# Side-chain replacements in a nanobody designed against a nitrite reductase small subunit

The target is the small subunit of nitrite reductase (NAD(P)H) from Verrucomicrobiota.

Target sequence: MKKVAQTPFNKICEMNDIPHNAGVCALVDGKQIALFRIGDENELYAISNYDPFSKANVISRGIVGTMGEIPKVASPIYKQQFNLTNGQCIDNPKVSIPTYPIREQGGVVYVSAIENC

Starting nanobody (the binder), numbered sequentially along its chain: EVQLLESGGGLVQPGGSLRLSCAASGRSRRFYAMGWFRQAPGKGREFVATITRIEGITYYGDSVKGRFTISRDNSKNTAYLQMNSLRAEDTAVYYCAAIRYNNGVYDPEEFYDYWGQGTQVTVSS

The predicted pose of the binder on its target:
């Protein structure tokens, strides 16, 4: 039998606590995680709040957008853009920030501080 | 409400091929990932394959790796499962399933938010 990875989720907030097409920062098991609610279907993404280019926890204050179908956020400091689905910096693909598991059930958002692989 | 509609099931001889389709319709069609599970008689549901919507990253169960290929057409909100080199052990009801948000893992069935009604695949002489 294949072992299934245990993914502990923490209750974080209501869906409506995350501004539409914008982000908030949550503290999840001691990690600052930026949460984004995108588009008319309420796509949710969770990535590290730490911007390695500016060395500051600012990603949640970034400006969201898309490149084709790719949802992205531009850091407010140096405007480096991160793909919200996988955390890769679009302008410098050798740099990535972690993404995190996220769920919604009954309007409540849950996040795990165990990084996506 | 979200609907997942499977098609393409049927009867096929061992060694043959079959292609399943799963079309998503309704309110929430922008899933993080879509995939397939199967349930053979007397067995629990087994993970078959999943593909992520944007990056197109694929995951396969060990029993189908190398024989099955999952793909998608985002313009049609449809996932496809190409099944080659079919064996009697592949006989099952195949269920399309979708993950609304990135759950970090893809093979546990409890992380899939939406399910189709299933399509029968029978591999028999």
């Amino acid at each position: 039998m294949k072992k299934v990875a245990q993914t502990p989720f923490n209750k974080i907030c209501e869906m409506n606590d995350i501004p539409h097409n914008a982000g908030v920062c949550a503290l999840v098991d001691g990690k600052q995680i930026a949460l984004f609610r995108i588009g008319d279907e309420n796509e949710l993404y969770a990535i590290s709040n730490y911007d390695p280019f500016s060395k500051a926890n600012v990603i949640s204050r970034g400006i969201v957008g898309t490149m084709g179908e790719i949802p992205k956020v531009a850091s407010p400091i140096y405007k480096q853009q991160f793909n919200l689905t996988n955390g890769q910096c679009i302008d410098n693909p050798k740099v990535s920030i972690p993404t995190y598991p996220i769920r919604e059930q009954g309007g409540v958002v849950y996040v795990s501080a165990i990084e996506n692989c | 409400e979200v609907q997942l509609l499977e098609s393409g099931g049927g009867l096929v001889q061992p060694g043959g091929s079959l292609r399943l389709s799963c079309a998503a319709s309704g309110r929430s069609r922008r899933f993080y990932a879509m995939g397939w599970f199967r349930q053979a008689p007397g067995k629990g549901r087994e993970f078959v394959a999943t593909i992520t919507r944007i990056e197109g990253i694929t995951y396969y169960g060990d029993s189908v790796k190398g024989r099955f290929t999952i793909s998608r057409d985002n313009s049609k909100n449809t996932a496809y499962l190409q099944m080659n080199s079919l064996r009697a052990e592949d006989t099952a009801v195949y269920y399309c399933a979708a993950i609304r948000y990135n759950n970090g893992v893809y093979d546990p069935e409890e992380f899939y938010d939406y399910w189709g009604q299933g399509t029968q695949v029978t591999v028999s002489s």

Every structure and outcome described here is a model prediction, not an experimental result.

1. With the CDR3 replacement Y101W, the design is predicted to match the running best, which is the starting nanobody. Binder Tyr101 lies against target Glu43, Leu44, Ile102, Arg103 and Glu104 and hydrogen-bonds to the backbone of target Asn42. Tryptophan keeps target Leu44, Arg103 and Glu104, gives up the others, reaches Met15 and bonds to the Glu104 backbone instead. The larger ring appears to trade one set of contacts for an equivalent one, and it is not retained.

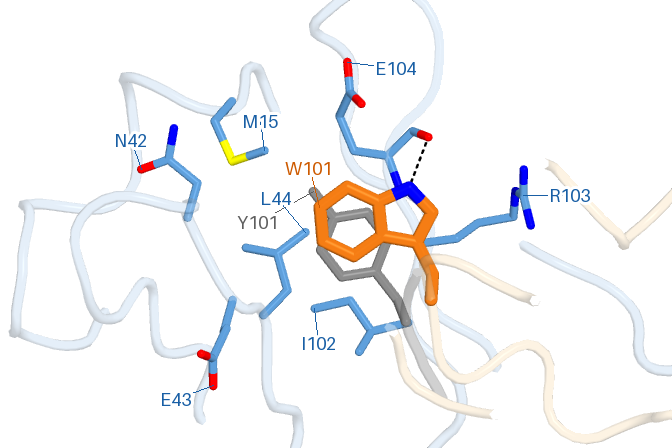
Y101W near target Met15, Asn42, Leu44 and Glu104, with the old side chain in gray, the new one in orange and target residues in blue. Each close-up shows one of several predicted models, with close polar atoms joined by dashes; a bond that most other predictions lack is treated as absent in the text.

2. The design carrying S28N in CDR1 and Y101F in CDR3 is predicted to outperform the running best in binding the target. Binder Ser28 only grazes target Glu41, whereas Asn28 bonds to it through the backbone. Phe101 lacks the tyrosine hydroxyl and loses the hydrogen bond to target Asn42, but rests against that residue and against target Glu43, Leu44, Ile102 and Glu104. Binder Arg100 gains a salt bridge to target Glu104, while binder Arg53 loses one to target Glu43. The hydroxyl seems dispensable, although neither replacement can be credited alone. Both are carried forward.

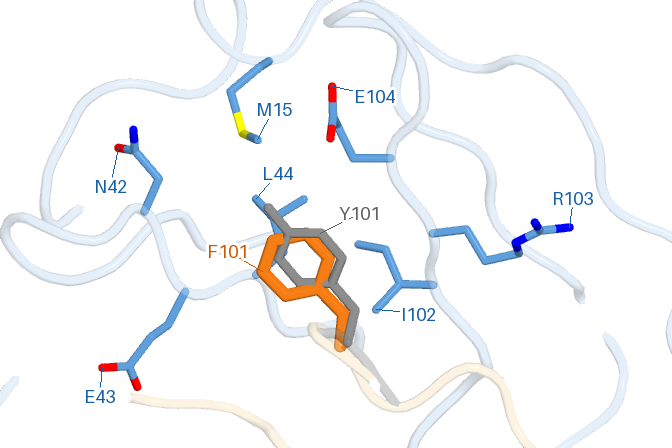
Y101F with target Asn42, Glu43, Leu44, Ile102 and Glu104.

3. Judged against the running best, E55I in CDR2 is predicted to weaken binding. Binder Glu55 hydrogen-bonds to target Asn83 and Thr85. Isoleucine has no polar side-chain atoms and settles against target Asn86 instead, while binder Ile54 gains contact with target Ile70. The added packing apparently does not make up for the lost bonds to this polar patch, so Glu55 stays.

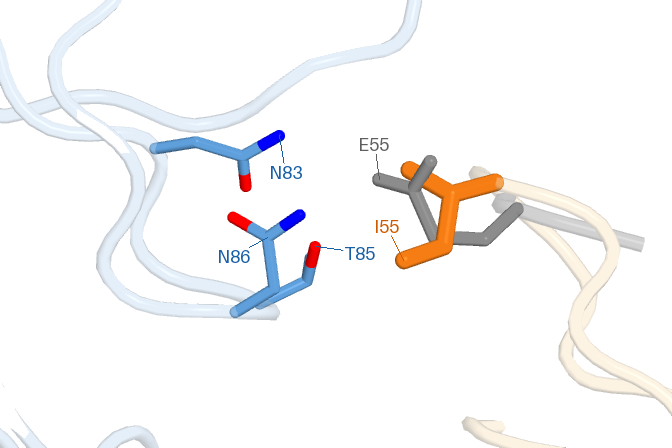
E55I with target Asn83, Thr85 and Asn86.

4. With I54N in CDR2 and R100K in CDR3, the design is predicted to fall far below the running best. Binder Ile54 lies against target Pro71, but the polar asparagine only brushes target Thr85. Lys100 preserves the salt bridge to target Glu104 and loses the arginine's hydrogen bond to the backbone of target Glu41. Binder Glu55 also loses its bonds to target Asn83 and Thr85, and binder Phe101 leaves target Ile102, though binder Asn28 moves against target Glu41. Lost nonpolar packing and the shorter reach of lysine are both plausible causes. Neither replacement is kept.

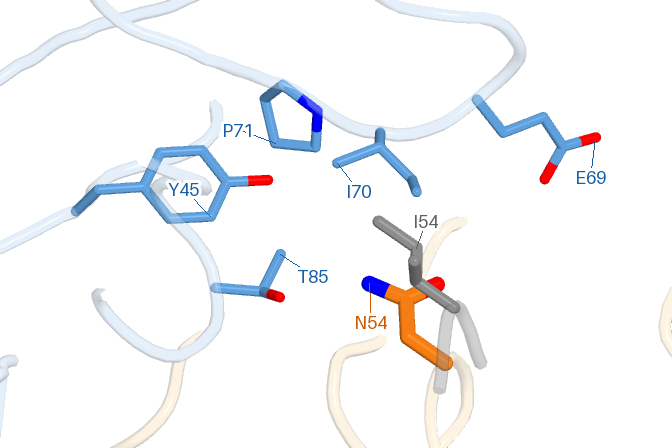
I54N with target Glu69, Ile70, Pro71 and Thr85.

5. The design carrying N102S in CDR3 is predicted to underperform the running best. Binder Asn102 pairs backbone to backbone with target Ile102, and serine keeps this pairing while adding a hydrogen bond to target Asn116. Binder Gly104 also bonds to target Asn116. At target Arg103, binder Phe101 gains contact and binder Asp113 gains a salt bridge, while binder Asn103 loses contact. These changes, mostly gains, do not explain the decline. Asn102 is retained.

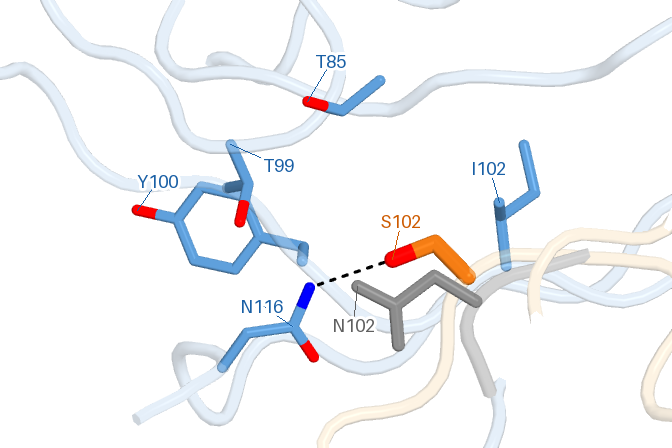
N102S with target Thr85, Thr99, Ile102 and Asn116.

6. Judged against the running best, G104R in CDR3 is predicted to diminish binding. Binder Gly104 sits at the margin of target Pro101 and Asn116, whereas arginine lies against Asn116 and bonds to it through the backbone. Binder Asn102, however, gives up its backbone pairing with target Ile102 and bonds to the backbone of target Thr85. Binder Phe101 loses target Glu43 and Ile102 while gaining Arg103. Exchanging a flexible glycine for a long side chain probably shifts the loop away from its better contacts, and the replacement is dropped.

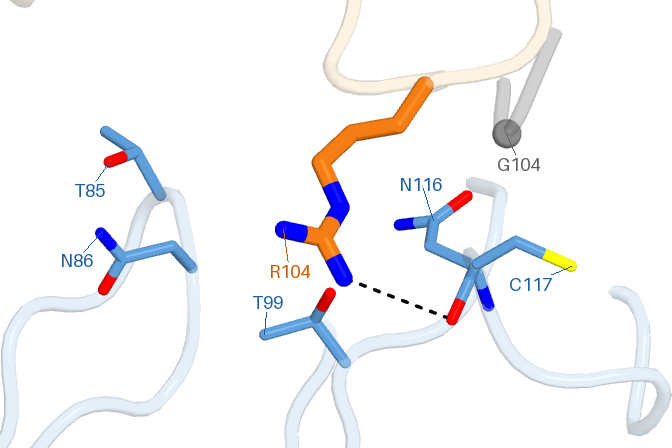
G104R with target Thr85, Asn86 and Asn116, the old binder superimposed on the new pose.

7. With G56R in CDR2, the design is predicted to surpass the running best. Binder Gly56 makes no lasting contact, while arginine forms a salt bridge with target Glu69. Binder Arg30 moves from target Glu43 and Glu69 into salt bridges with target Asp40 and Glu41, and binder Arg53 recovers its bridge to target Glu43. Binder Asn28 loses its backbone bond to target Glu41. The extra positive charge plausibly suits this acidic surface and lets the other arginines spread across it. G56R joins the running best.

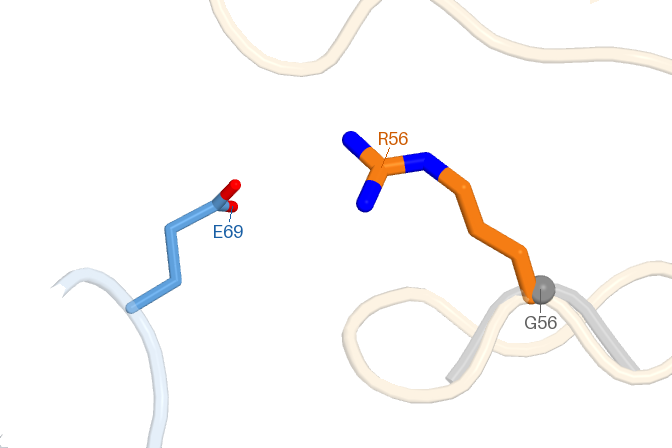
G56R with target Glu69.

8. The design carrying R53W and I54F in CDR2 is predicted to bind far more weakly than the running best. Tryptophan cannot reproduce the salt bridge from binder Arg53 to target Glu43, and it makes only glancing contact with target Glu69. Phe54 covers target Ile70, Pro71 and Thr85, where Ile54 meets Glu69 and Thr85. In CDR1, binder Arg29 and Arg30 lose their backbone bonds to target Glu41, and Arg30 exchanges its bridge to target Asp40 for a bond to the target Glu69 backbone. Lost charge and added bulk may both contribute, and the pair is discarded.

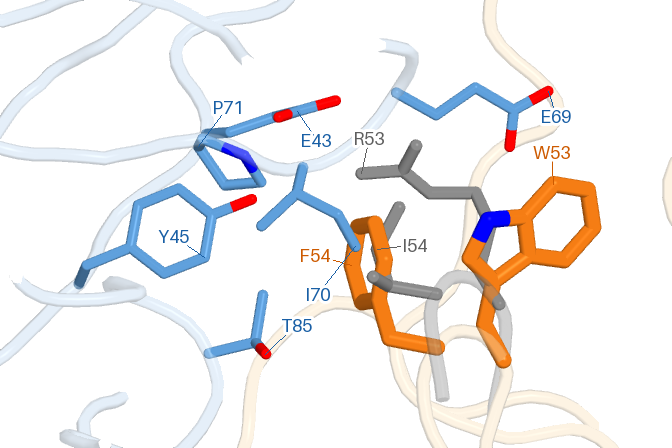
R53W and I54F with target Glu43, Glu69, Ile70, Pro71 and Thr85.

9. Judged against the running best, F101M with N102M in CDR3 is predicted to reduce binding sharply. Binder Met101 keeps target Leu44 and Glu104 but misses Asn42, Glu43 and Ile102, which the phenyl ring reaches. Binder Met102 preserves the backbone pairing with target Ile102 and adds contact with target Tyr45, Thr85 and Thr99. Binder Phe111 and Asp113 gain bonds to target Arg103, while hydrogen bonds from binder Glu55 to target Thr85 and binder Asn74 to target Glu69 disappear. A flexible chain may substitute poorly for a flat ring, but the replacements are not tested separately. Neither is kept.

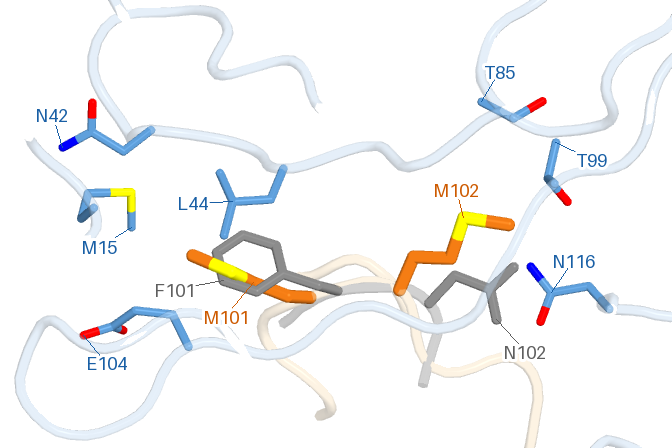
F101M and N102M with target Leu44, Thr85, Thr99 and Glu104.

10. With F101P, the design is predicted to fall far short of the running best. Binder Phe101 spans target Asn42, Glu43, Leu44, Ile102 and Glu104, but the proline design cannot be placed reliably on the target, so its contacts are unknown. Proline removes the aromatic surface and restricts the backbone beside binder Asn102, and either effect could unseat the loop. Phe101 stays.

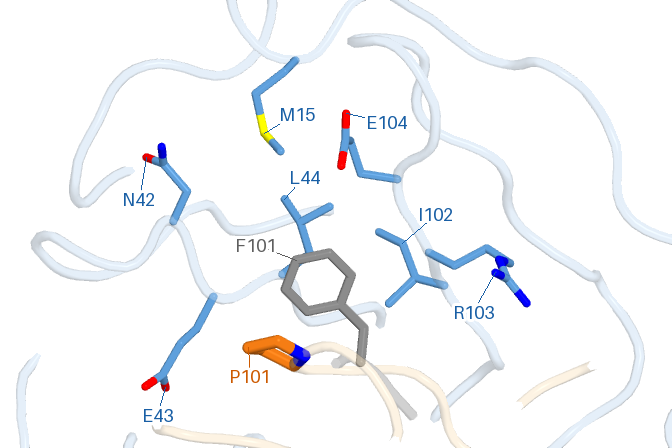
F101P with target Asn42, Glu43, Leu44, Ile102 and Glu104.

11. The design carrying N103T in CDR3 is predicted to outperform the running best. Binder Asn103 only skims target Phe9, Pro101 and Ile102, whereas threonine sits against target Arg103. Binder Glu110 gains a backbone hydrogen bond to that arginine, and binder Asn28 regains its bond to target Glu41. The compact, branched threonine may fit the arginine's side chain better and help steady the loop around it. N103T is carried forward.

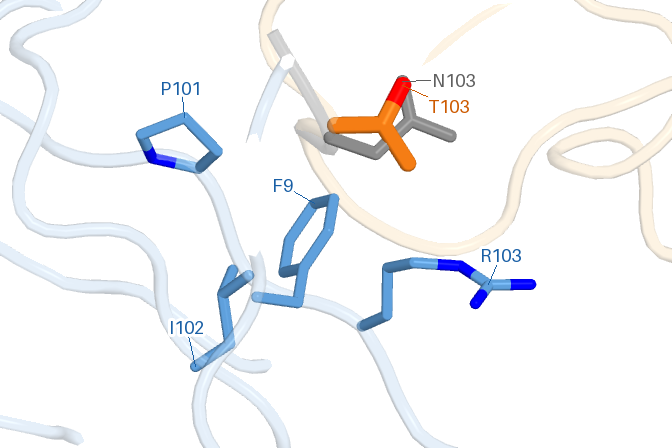
N103T with target Phe9, Pro101, Ile102 and Arg103.

12. Judged against the running best, F101V is predicted to weaken binding greatly. Valine still touches target Leu44, Ile102 and Arg103 but loses the ring's contacts with target Glu43 and Glu104. The backbone bonds from binder Asn28 to target Glu41 and from binder Glu110 to target Arg103 also disappear. Read alongside the other variants at binder position 101, this suggests that the site needs the breadth of an aromatic ring as well as nonpolar character. Valine is not retained.

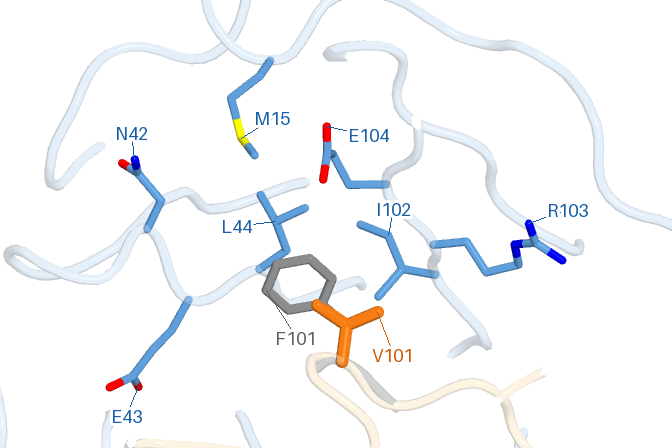
F101V with target Glu43, Leu44, Ile102, Arg103 and Glu104.

13. With I57T in CDR2, the design is predicted to stand about level with the running best. Neither isoleucine nor threonine at binder position 57 makes persistent contact with the target, which probably explains why the added polarity has little effect. Ile57 stays.

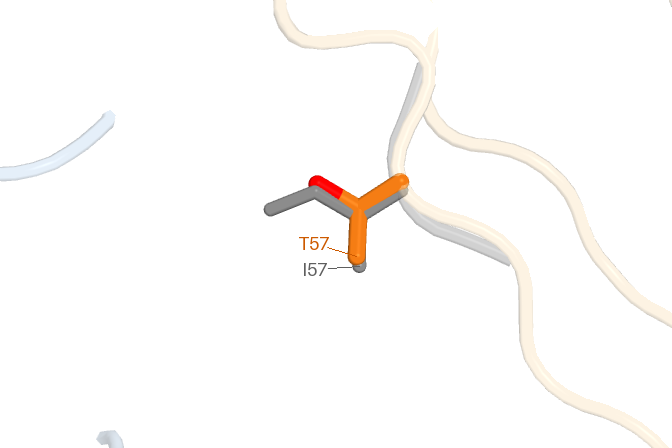
I57T, with no target residue close enough to be drawn.

14. The design carrying F111D in CDR3 is predicted to underperform the running best. Binder Phe111 rests against target Phe9 and Arg103, a setting that suits a ring able to meet both another aromatic group and a flat guanidinium. Aspartate holds neither contact, despite its charge being opposite to the arginine's, and binder Glu110 loses its backbone bond to target Arg103. Packing seems to matter more than charge at this position, and Phe111 is kept.

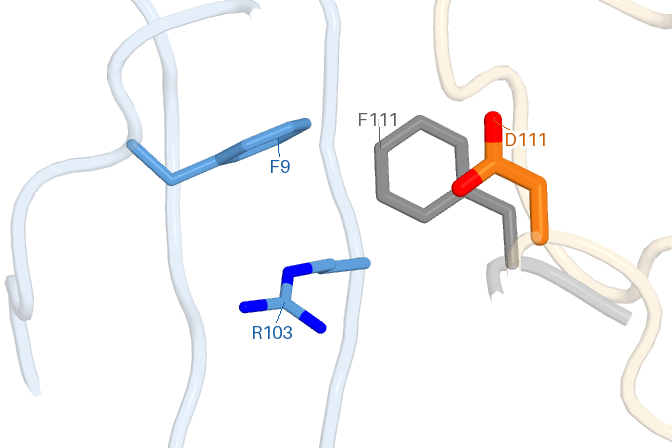
F111D with target Phe9 and Arg103.

15. Judged against the running best, Y106F in CDR3 is predicted to leave binding essentially unchanged. Neither ring at binder position 106 engages the target consistently, so the hydroxyl appears to contribute little to the interface. The design keeps Tyr106.

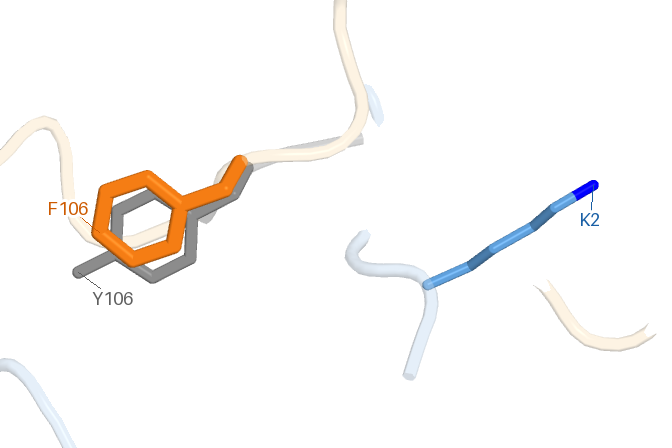
Y106F with target Lys2.

16. With F31L in CDR1 and I57T in CDR2, the design is predicted to match the running best. Neither binder position holds the target before or after replacement. Because I57T alone also makes little difference, the ring at position 31 seems dispensable for the modelled binding. Neither replacement is adopted.

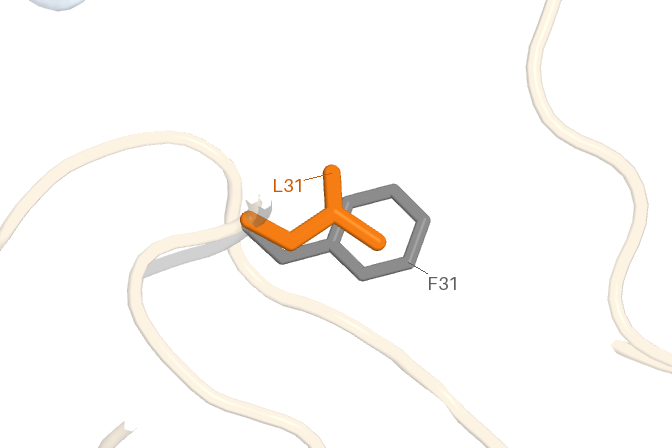
F31L, with no target residue close enough to be drawn.

The best design overall is design 11, which combines S28N, G56R, Y101F and N103T. It is predicted to bind far better than the starting nanobody, and its interface is modelled with confidence.

Final sequence: EVQLLESGGGLVQPGGSLRLSCAASGRNRRFYAMGWFRQAPGKGREFVATITRIERITYYGDSVKGRFTISRDNSKNTAYLQMNSLRAEDTAVYYCAAIRFNTGVYDPEEFYDYWGQGTQVTVSS

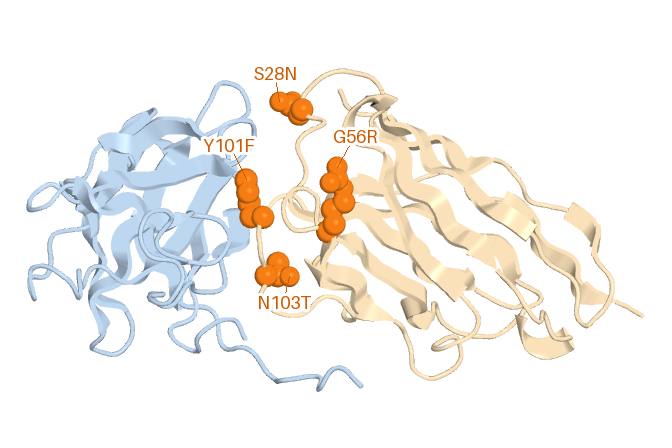
The whole final complex, with the target in pale blue, the binder in pale orange and the side chains that differ from the start as orange spheres.

The predictions favor a binder whose CDR3 lays an aromatic ring at position 101 across target Glu43, Leu44 and Ile102 to Glu104. Phenylalanine occupies this position in the best design, and tryptophan and tyrosine perform alike. Beside it, binder Asn102 pairs with the backbone of target Ile102, and binder Arg100 bridges to target Glu104. Target Arg103 is best served by a compact Thr103, the backbone of Glu110 and an aromatic Phe111 on the binder, with the last also covering target Phe9.

On the target's acidic surface, the predictions favor positive charge. Binder Arg30 and Arg53 bridge to target Glu43, Arg53 also reaches target Glu69, and the backbone of binder residues 28 to 30 holds target Glu41. Arginine at binder position 56 improves predicted binding, although its own salt bridge is not among the final model's contacts. Nearby, nonpolar Ile54 on the binder rests against target Glu69, Ile70 and Thr85, and polar Glu55 hydrogen-bonds to target Asn83 and Thr85.

The predictions disfavor valine or proline at binder position 101, isoleucine at 55, serine at 102, arginine at 104 and aspartate at 111. They also disfavor I54N with R100K, R53W with I54F, and F101M with N102M, though only as tested pairs. Binder positions 31, 57 and 106 tolerate the replacements tried but show no predicted gain.